The surface this binder covers on its target, a bacterial cyclase, is largely hydrophobic: two loops and the face of a neighboring helix, which also carries several polar side chains.

Here is the target: MAEQTEGSILVEASAAEVMDVLTDYEAYPEWADVKSARVVERGEGGLARKVAFEVDVPVLGRAEYTLAYRYAPADAGMSWVSTEARGSVTNITGEYLLDELDGETTVTYRLAVELGVLLPGFVRTQGAKRVIENALEGLKRRVELG

And here is our starting design, a 66-residue minibinder: SLYAKRDRVANRMVELVNQYYDTSNEHGRAGGKNAAQYEAELRRLTSETYALMREYARTPAQIAAQ

Modelled complex:
């Protein structure tokens, strides 16, 4: 499996409020770095099981992939693996972990991405760090200002 | 050496990745101002990075040919 990269941010909101934003997949283009997000399969209770994403990967161009999601109980987070991928990305796994204390939530984002091109490991790691930073900062703004 | 050249190419790619994200974030914050300039810079960064990726991929074959 490709090298995993992670980052964390403090969001001044409850874990439930953070999870509400994270599971509103079709709104992701408003705050995350994705072109489109479409729920293609729902599980029981209506929570999305699979979501199709379209993203522009810096330098490498358009990638399209479907993520299969699992959800932790008590608003503790979510994880995913890719089930279909086309373009510059060949595999994705990741997770959000939520730890609420005193009405504020520490969100940890872990991401491992495989690419269809040869890159040195620390170049891939730097790219993943920038993706994580942008996603966490976008999430914080979306939850706190929305 | 070819190994030192490979490392310099890889380090340059990290610099360009950071410049790409910085430029892209500035573009977003600009709210449409100077869009053509930002888009041209992103295309330039894309072209330079892609060229380095091809150079990096060739280096193992060059080393094996020595």
């Amino acid at each position: 499996m490709a090298e995993q990269t992670e980052g964390s941010i403090l969001v001044e909101a409850s874990a439930a409020e953070v999870m509400d934003v994270l599971t509103d997949y079709e709104a992701y283009p408003e705050w995350a770095d994705v072109k489109s997000a479409r729920v293609v399969e729902r599980g029981e209770g209506g929570l999305a099981r699979k979501v199709a994403f379209e993203v522009d990967v810096p330098v490498l161009g358009r990638a399209e992939y479907t993520l299969a999601y699992r959800y932790a109980p008590a608003d503790a987070g979510m994880s995913w693996v890719s089930t279909e991928a086309r373009g510059s990305v060949t595999n994705i796994t990741g997770e959000y972990l939520l730890d609420e204390l005193d009405g504020e939530t520490t969100v940890t984002y872990r991401l491992a991405v495989e690419l269809g091109v040869l890159l040195p490991g620390f170049v891939r790691t730097q790219g993943a760090k920038r993706v994580i930073e942008n996603a966490l900062e976008g999430l914080k703004r979306r939850v706190e200002l929305g | 050496s070819l190994y030192a050249k490979r490392d310099r190419v890889a380090n340059r790619m990290v610099e360009l990745v950071n410049q790409y994200y910085d430029t892209s974030n500035e573009h977003g914050r600009a709210g449409g101002k100077n869009a053509a300039q930002y888009e041209a810079e992103l295309r330039r960064l894309t072209s330079e990075t892609y060229a380095l990726m091809r150079e990096y991929a060739r280096t193992p074959a060059q080393i094996a040919a020595q």

The binder's first helix lies along the target helix from F122 to N134, while its second meets the target loops around V59 and L119. Nothing here has been measured; the structures and outcomes are all computed predictions. Each round mutates the best design so far, which we call the reference.

## Round 1: position 21

We begin with Y to K at position 21, in the binder's first helix, where the ring rests against target P58 and R130. In simulations of the complex, this variant is predicted to bind far less favorably than the reference. It has no reliable placement, but a flexible, charged lysine probably replaces the ring poorly, especially beside a positive arginine.

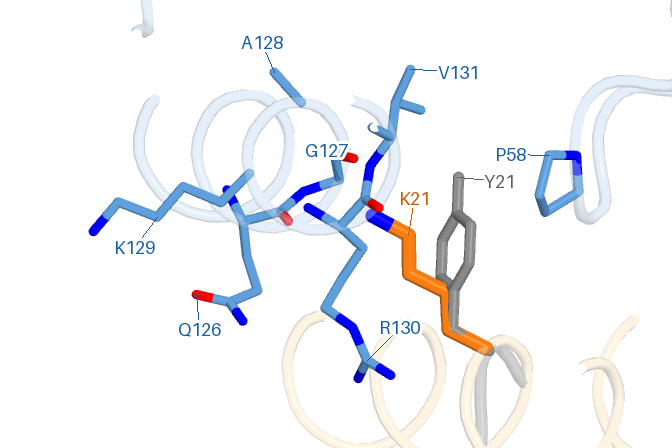
Y to K at 21, overlaid on the earlier pose, with the old side chain gray, the new orange, and target residues including P58 and R130 blue. These views use one predicted model apiece and draw its polar contacts as dashes; only those that persist from model to model count as bonds in the text.

## Round 2: position 56

Next is Y to I at position 56, a second-helix residue touching target L118 and P120. Under this mutation, predicted affinity goes down. The new contacts are uncertain; isoleucine may be too short to cover that loop.

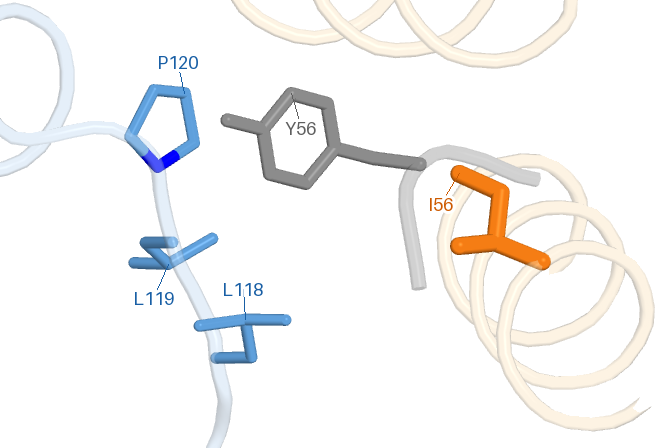
Y to I at 56, overlaid on the earlier pose, beside target L118, L119 and P120.

## Round 3: position 25

Now take N to D at position 25, whose amide hydrogen-bonds to target N134. Per the model, predicted binding moves sharply downward, and no clear pose emerges. Aspartate is about the same size, so the likely cost is its charge or the loss of a hydrogen-bond donor.

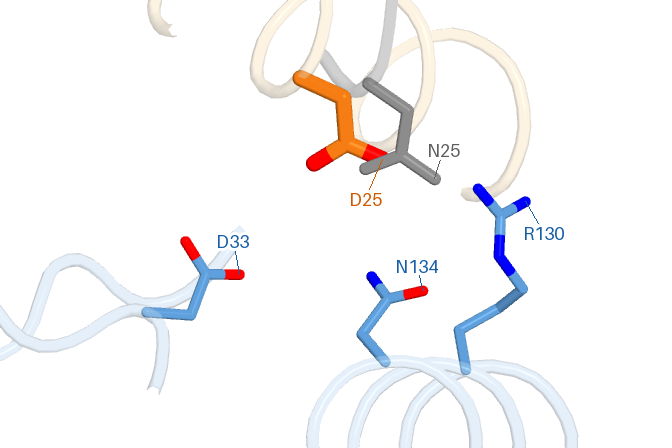
N to D at 25, with target D33, R130 and N134.

## Round 4: position 21

We return to the ring over target P58 and R130, with Y to T at position 21. This mutation leaves the predicted affinity severely compromised. We have no dependable structure, but threonine is uncharged, which suggests that losing the ring is costly in itself.

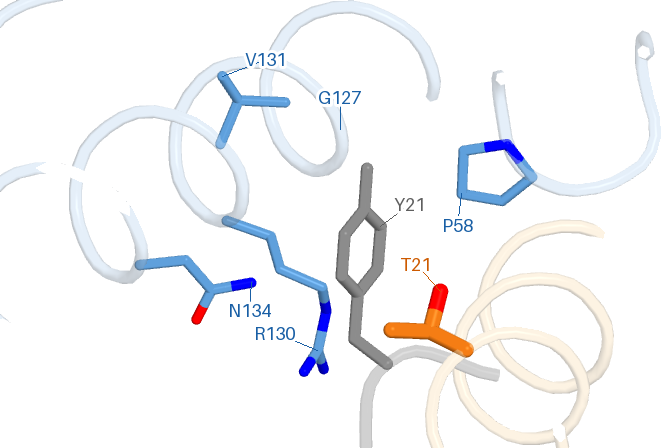
Y to T at 21, with target P58, G127, R130 and V131.

## Round 5: positions 21 and 50

Here we have Y to W at both positions 21 and 50. The first tyrosine touches target P58 and R130, the second target V59. The computed outcome for engagement is a loss, with the pose unresolved. Tryptophan may be too bulky at either site.

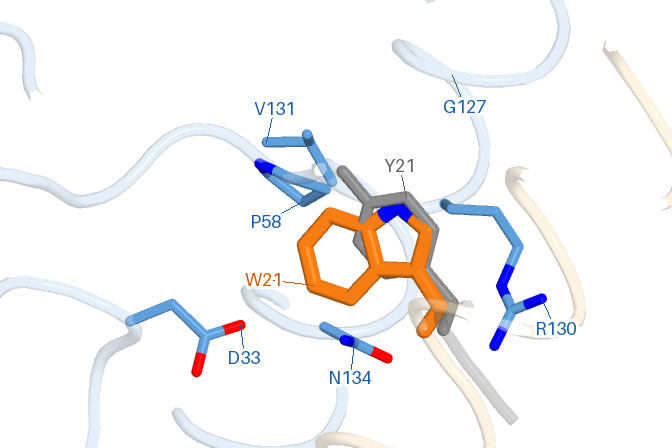
Y to W at 21, with target P58, R130 and V131.

## Round 6: positions 20 and 46

This round pairs Y to W at position 20 with T to L at position 46, where the old residues meet target P58 and V59 respectively. The variant is expected to bind much less favorably than the reference. Its placement is doubtful, though added bulk could crowd that loop.

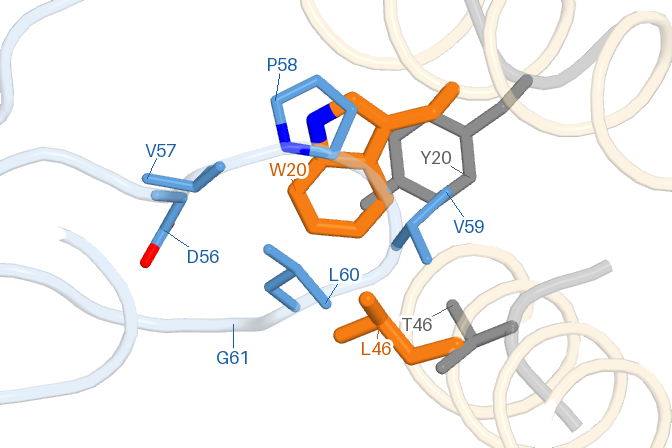
Y to W at 20 and T to L at 46, around target P58 and V59.

## Round 7: positions 20 and 22

Now Y to H at position 20, against target P58, comes with D to Y at position 22, which forms a salt bridge with target R130. Expected affinity goes down. No trustworthy pose is available, but tyrosine cannot keep that charge pairing, which is one plausible cost.

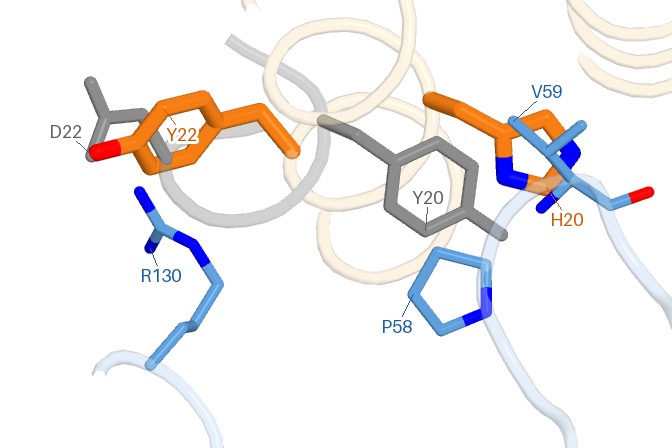
Y to H at 20 and D to Y at 22, with target P58, V59 and R130.

## Round 8: position 20

What about Y to S at position 20, again replacing the ring against target P58? Modelled binding moves upward, and this variant becomes the reference.

Serine only grazes target P58 and V59. Binder Y21 gains contact with target G127, while binder A10, V14 and M53 lose target P120, V123 and L60 respectively. Perhaps a smaller residue lets the helix settle more comfortably.

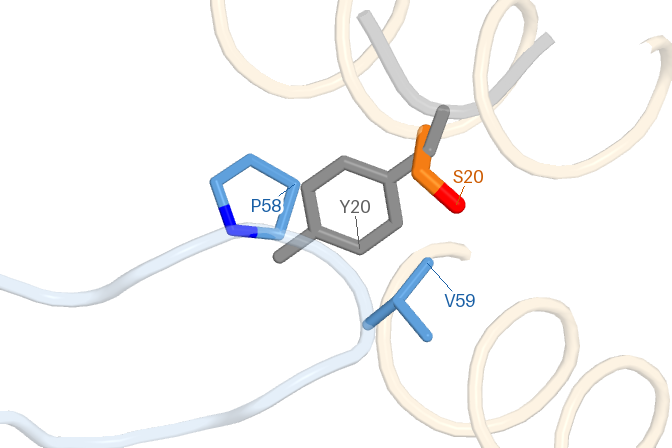
Y to S at 20, with target P58 and V59.

## Round 9: position 18

Next is N to E at position 18, where the amide hydrogen-bonds to target Q126 and R130. The mutation gives a greatly reduced predicted affinity.

Glutamate keeps a hydrogen bond to Q126 and forms a salt bridge with R130. Binder V14 regains target V123, and binder Y21 loses target G127. These contacts do not explain so large a drop.

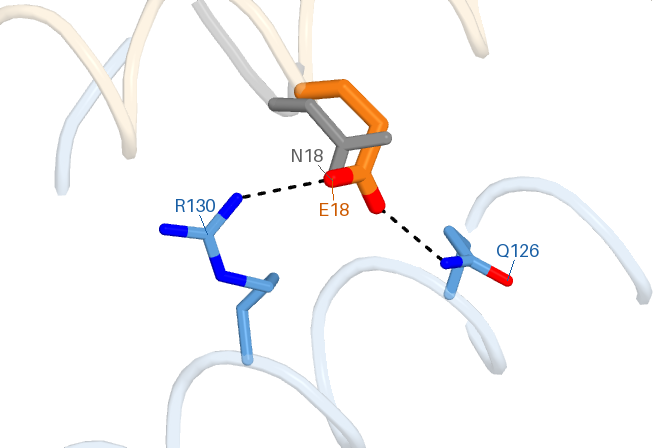
N to E at 18, with target Q126 and R130.

## Round 10: positions 14 and 49

We combine V to Q at position 14, which touches target F122 and Q126, with T to W at position 49, which touches target V59. The modelled outcome is a heavy loss of engagement, without a convincing pose. A polar amide beside F122, a large ring against V59, or both could be responsible.

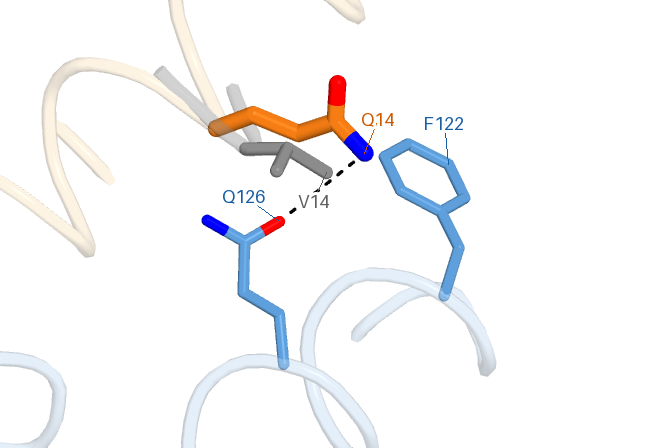
V to Q at 14, with target F122 and Q126.

## Round 11: positions 10 and 21

Here A to F at position 10 accompanies Y to F at position 21. The alanine touches target F122; the tyrosine sits against target P58, G127, R130 and V131. In simulation, the variant is predicted to bind less favorably than the reference.

Both new rings keep those partners, and binder V17 gains target Q126, so the contacts leave the decline unexplained.

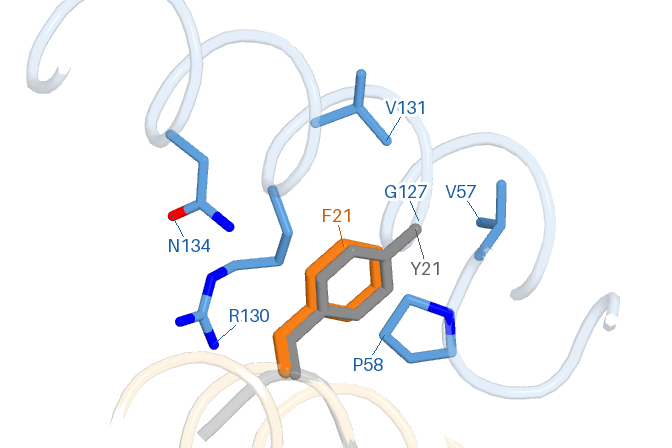
Y to F at 21, with target P58, G127, R130 and V131.

## Round 12: positions 14 and 21

Y to F at position 21 appears again at that same site, now with V to L at position 14, beside target F122 and Q126. Predicted affinity goes up, and both mutations enter the reference.

F21 keeps the tyrosine's partners, while L14 also reaches target V123. Binder A10, V17 and S20 gain packing with target P120, V59 and P58 respectively. Leucine's longer reach plausibly helps, though neither mutation is tested alone.

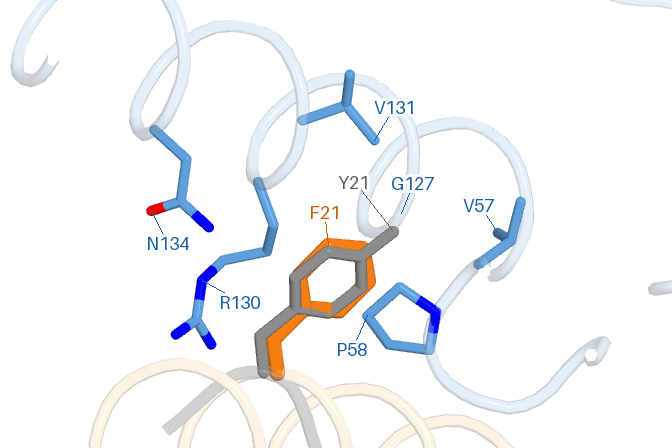
Y to F at 21, amid target P58, G127, R130 and V131.

## Round 13: position 60

Now consider P to V at position 60, in the binder's second helix, where proline makes no lasting target contact. Computed binding moves upward, so we carry valine forward. It makes no persistent contact here either; the benefit may come through the helix backbone, which proline constrains.

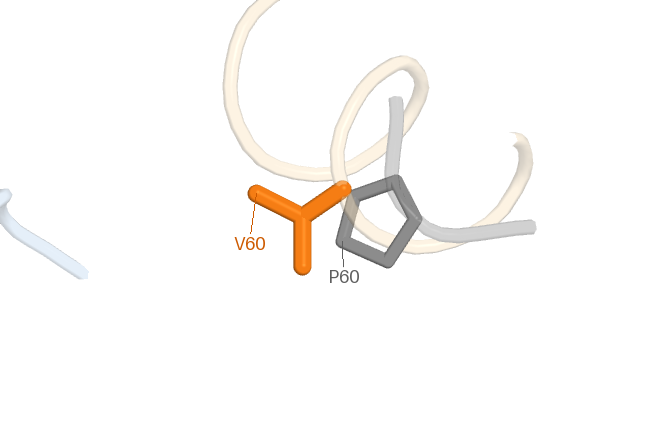
P to V at 60, with no target residue near enough to draw.

## Round 14: positions 22 and 53

We pair D to E at position 22, the salt-bridge partner of target R130, with M to F at position 53, which lies against target V117 and L119. Together they compromise the computed affinity.

E22 only brushes R130, and F53 shifts to target L118, L119 and P120. Binder M13 and Y56 gain target F122, but binder A10, L14 and V17 lose their recently added contacts. The lost salt bridge or the rearranged packing could account for this.

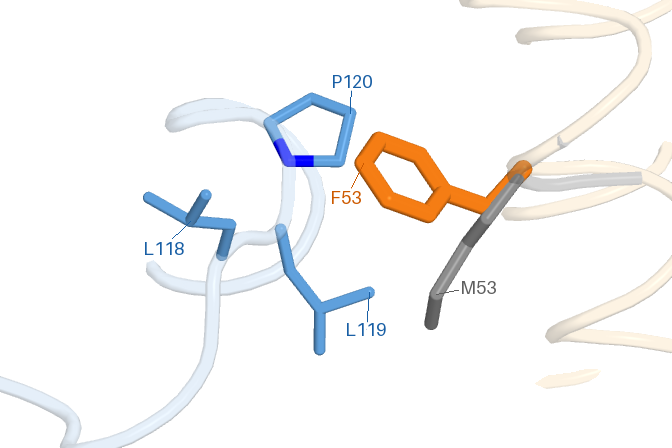
M to F at 53, with the old binder overlaid on the new pose, beside target L118, L119 and P120.

## Round 15: positions 14 and 56

Next come L to I at position 14, against target F122, V123 and Q126, and Y to I at position 56, against target L118 and P120. The predicted result is a large loss of engagement, and the placement is unreliable. The mutation at 56 already hurt on its own, so it probably contributes here.

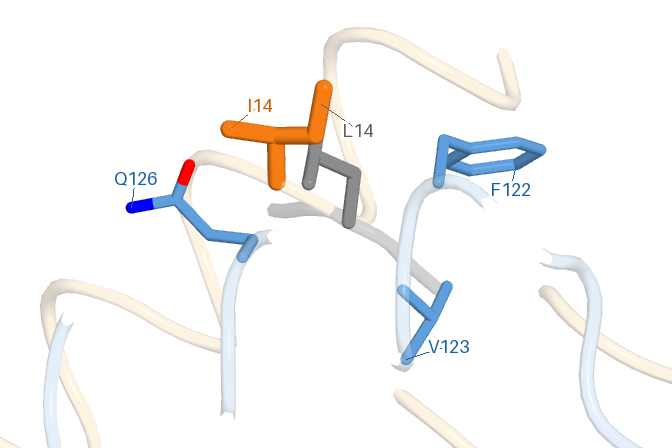
L to I at 14, with target F122, V123 and Q126.

## Round 16: positions 20 and 53

Here S to V at position 20, beside target P58 and V59, joins M to I at position 53, against target V117 and L119. In the simulated complex, this variant is predicted to bind more favorably than the reference, and replaces it.

V20 rests on target V59, and I53 keeps methionine's partners. Binder Y56 gains target L119. Binder Y50 gains target V59 but loses a hydrogen bond to the target's L60 backbone, and binder V17 leaves V59. Compact hydrophobic side chains may suit these loops, although we cannot divide the credit.

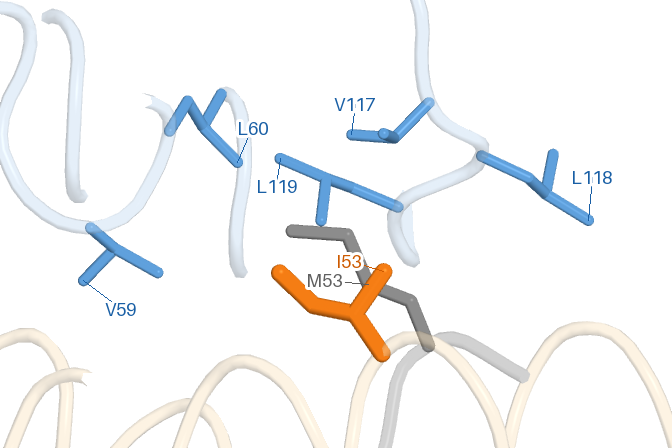
M to I at 53, with target V59, L60, V117 and L119.

## What this target wants

The best design comes from round 16 and is predicted to bind far better than the start. It carries V to L at 14, Y to V at 20, Y to F at 21, M to I at 53 and P to V at 60.

Its sequence is: SLYAKRDRVANRMLELVNQVFDTSNEHGRAGGKNAAQYEAELRRLTSETYALIREYARTVAQIAAQ

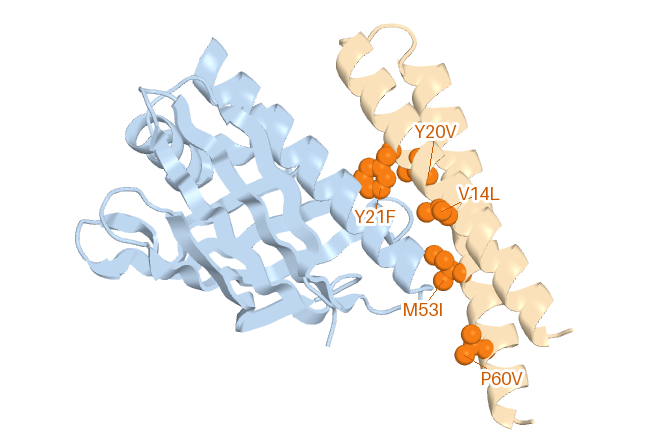
The whole final complex, with the target pale blue, the binder pale orange and side chains that differ from the start as orange spheres.

The predictions favor a hydrophobic interface built around binder position 21, with F or Y against target P58, G127, R130 and V131. They also favor Y at 56, over the target's L118 to P120 loop. Around these rings, the best combination has L at 14 against target F122 and V123, a small residue at 20 beside target V59, and I at 53 against target V117 and L119. Valine is preferred to proline at 60, and touches target L118 in the final complex.

Along the polar edge, the predictions favor keeping binder N18, D22 and N25, facing target Q126, R130 and N134. They disfavor making either amide acidic, or giving up the ring at 21 or 56. Variants with larger side chains at 46, 49 or 50, around target V59, also fare poorly, though that evidence comes only from paired mutations.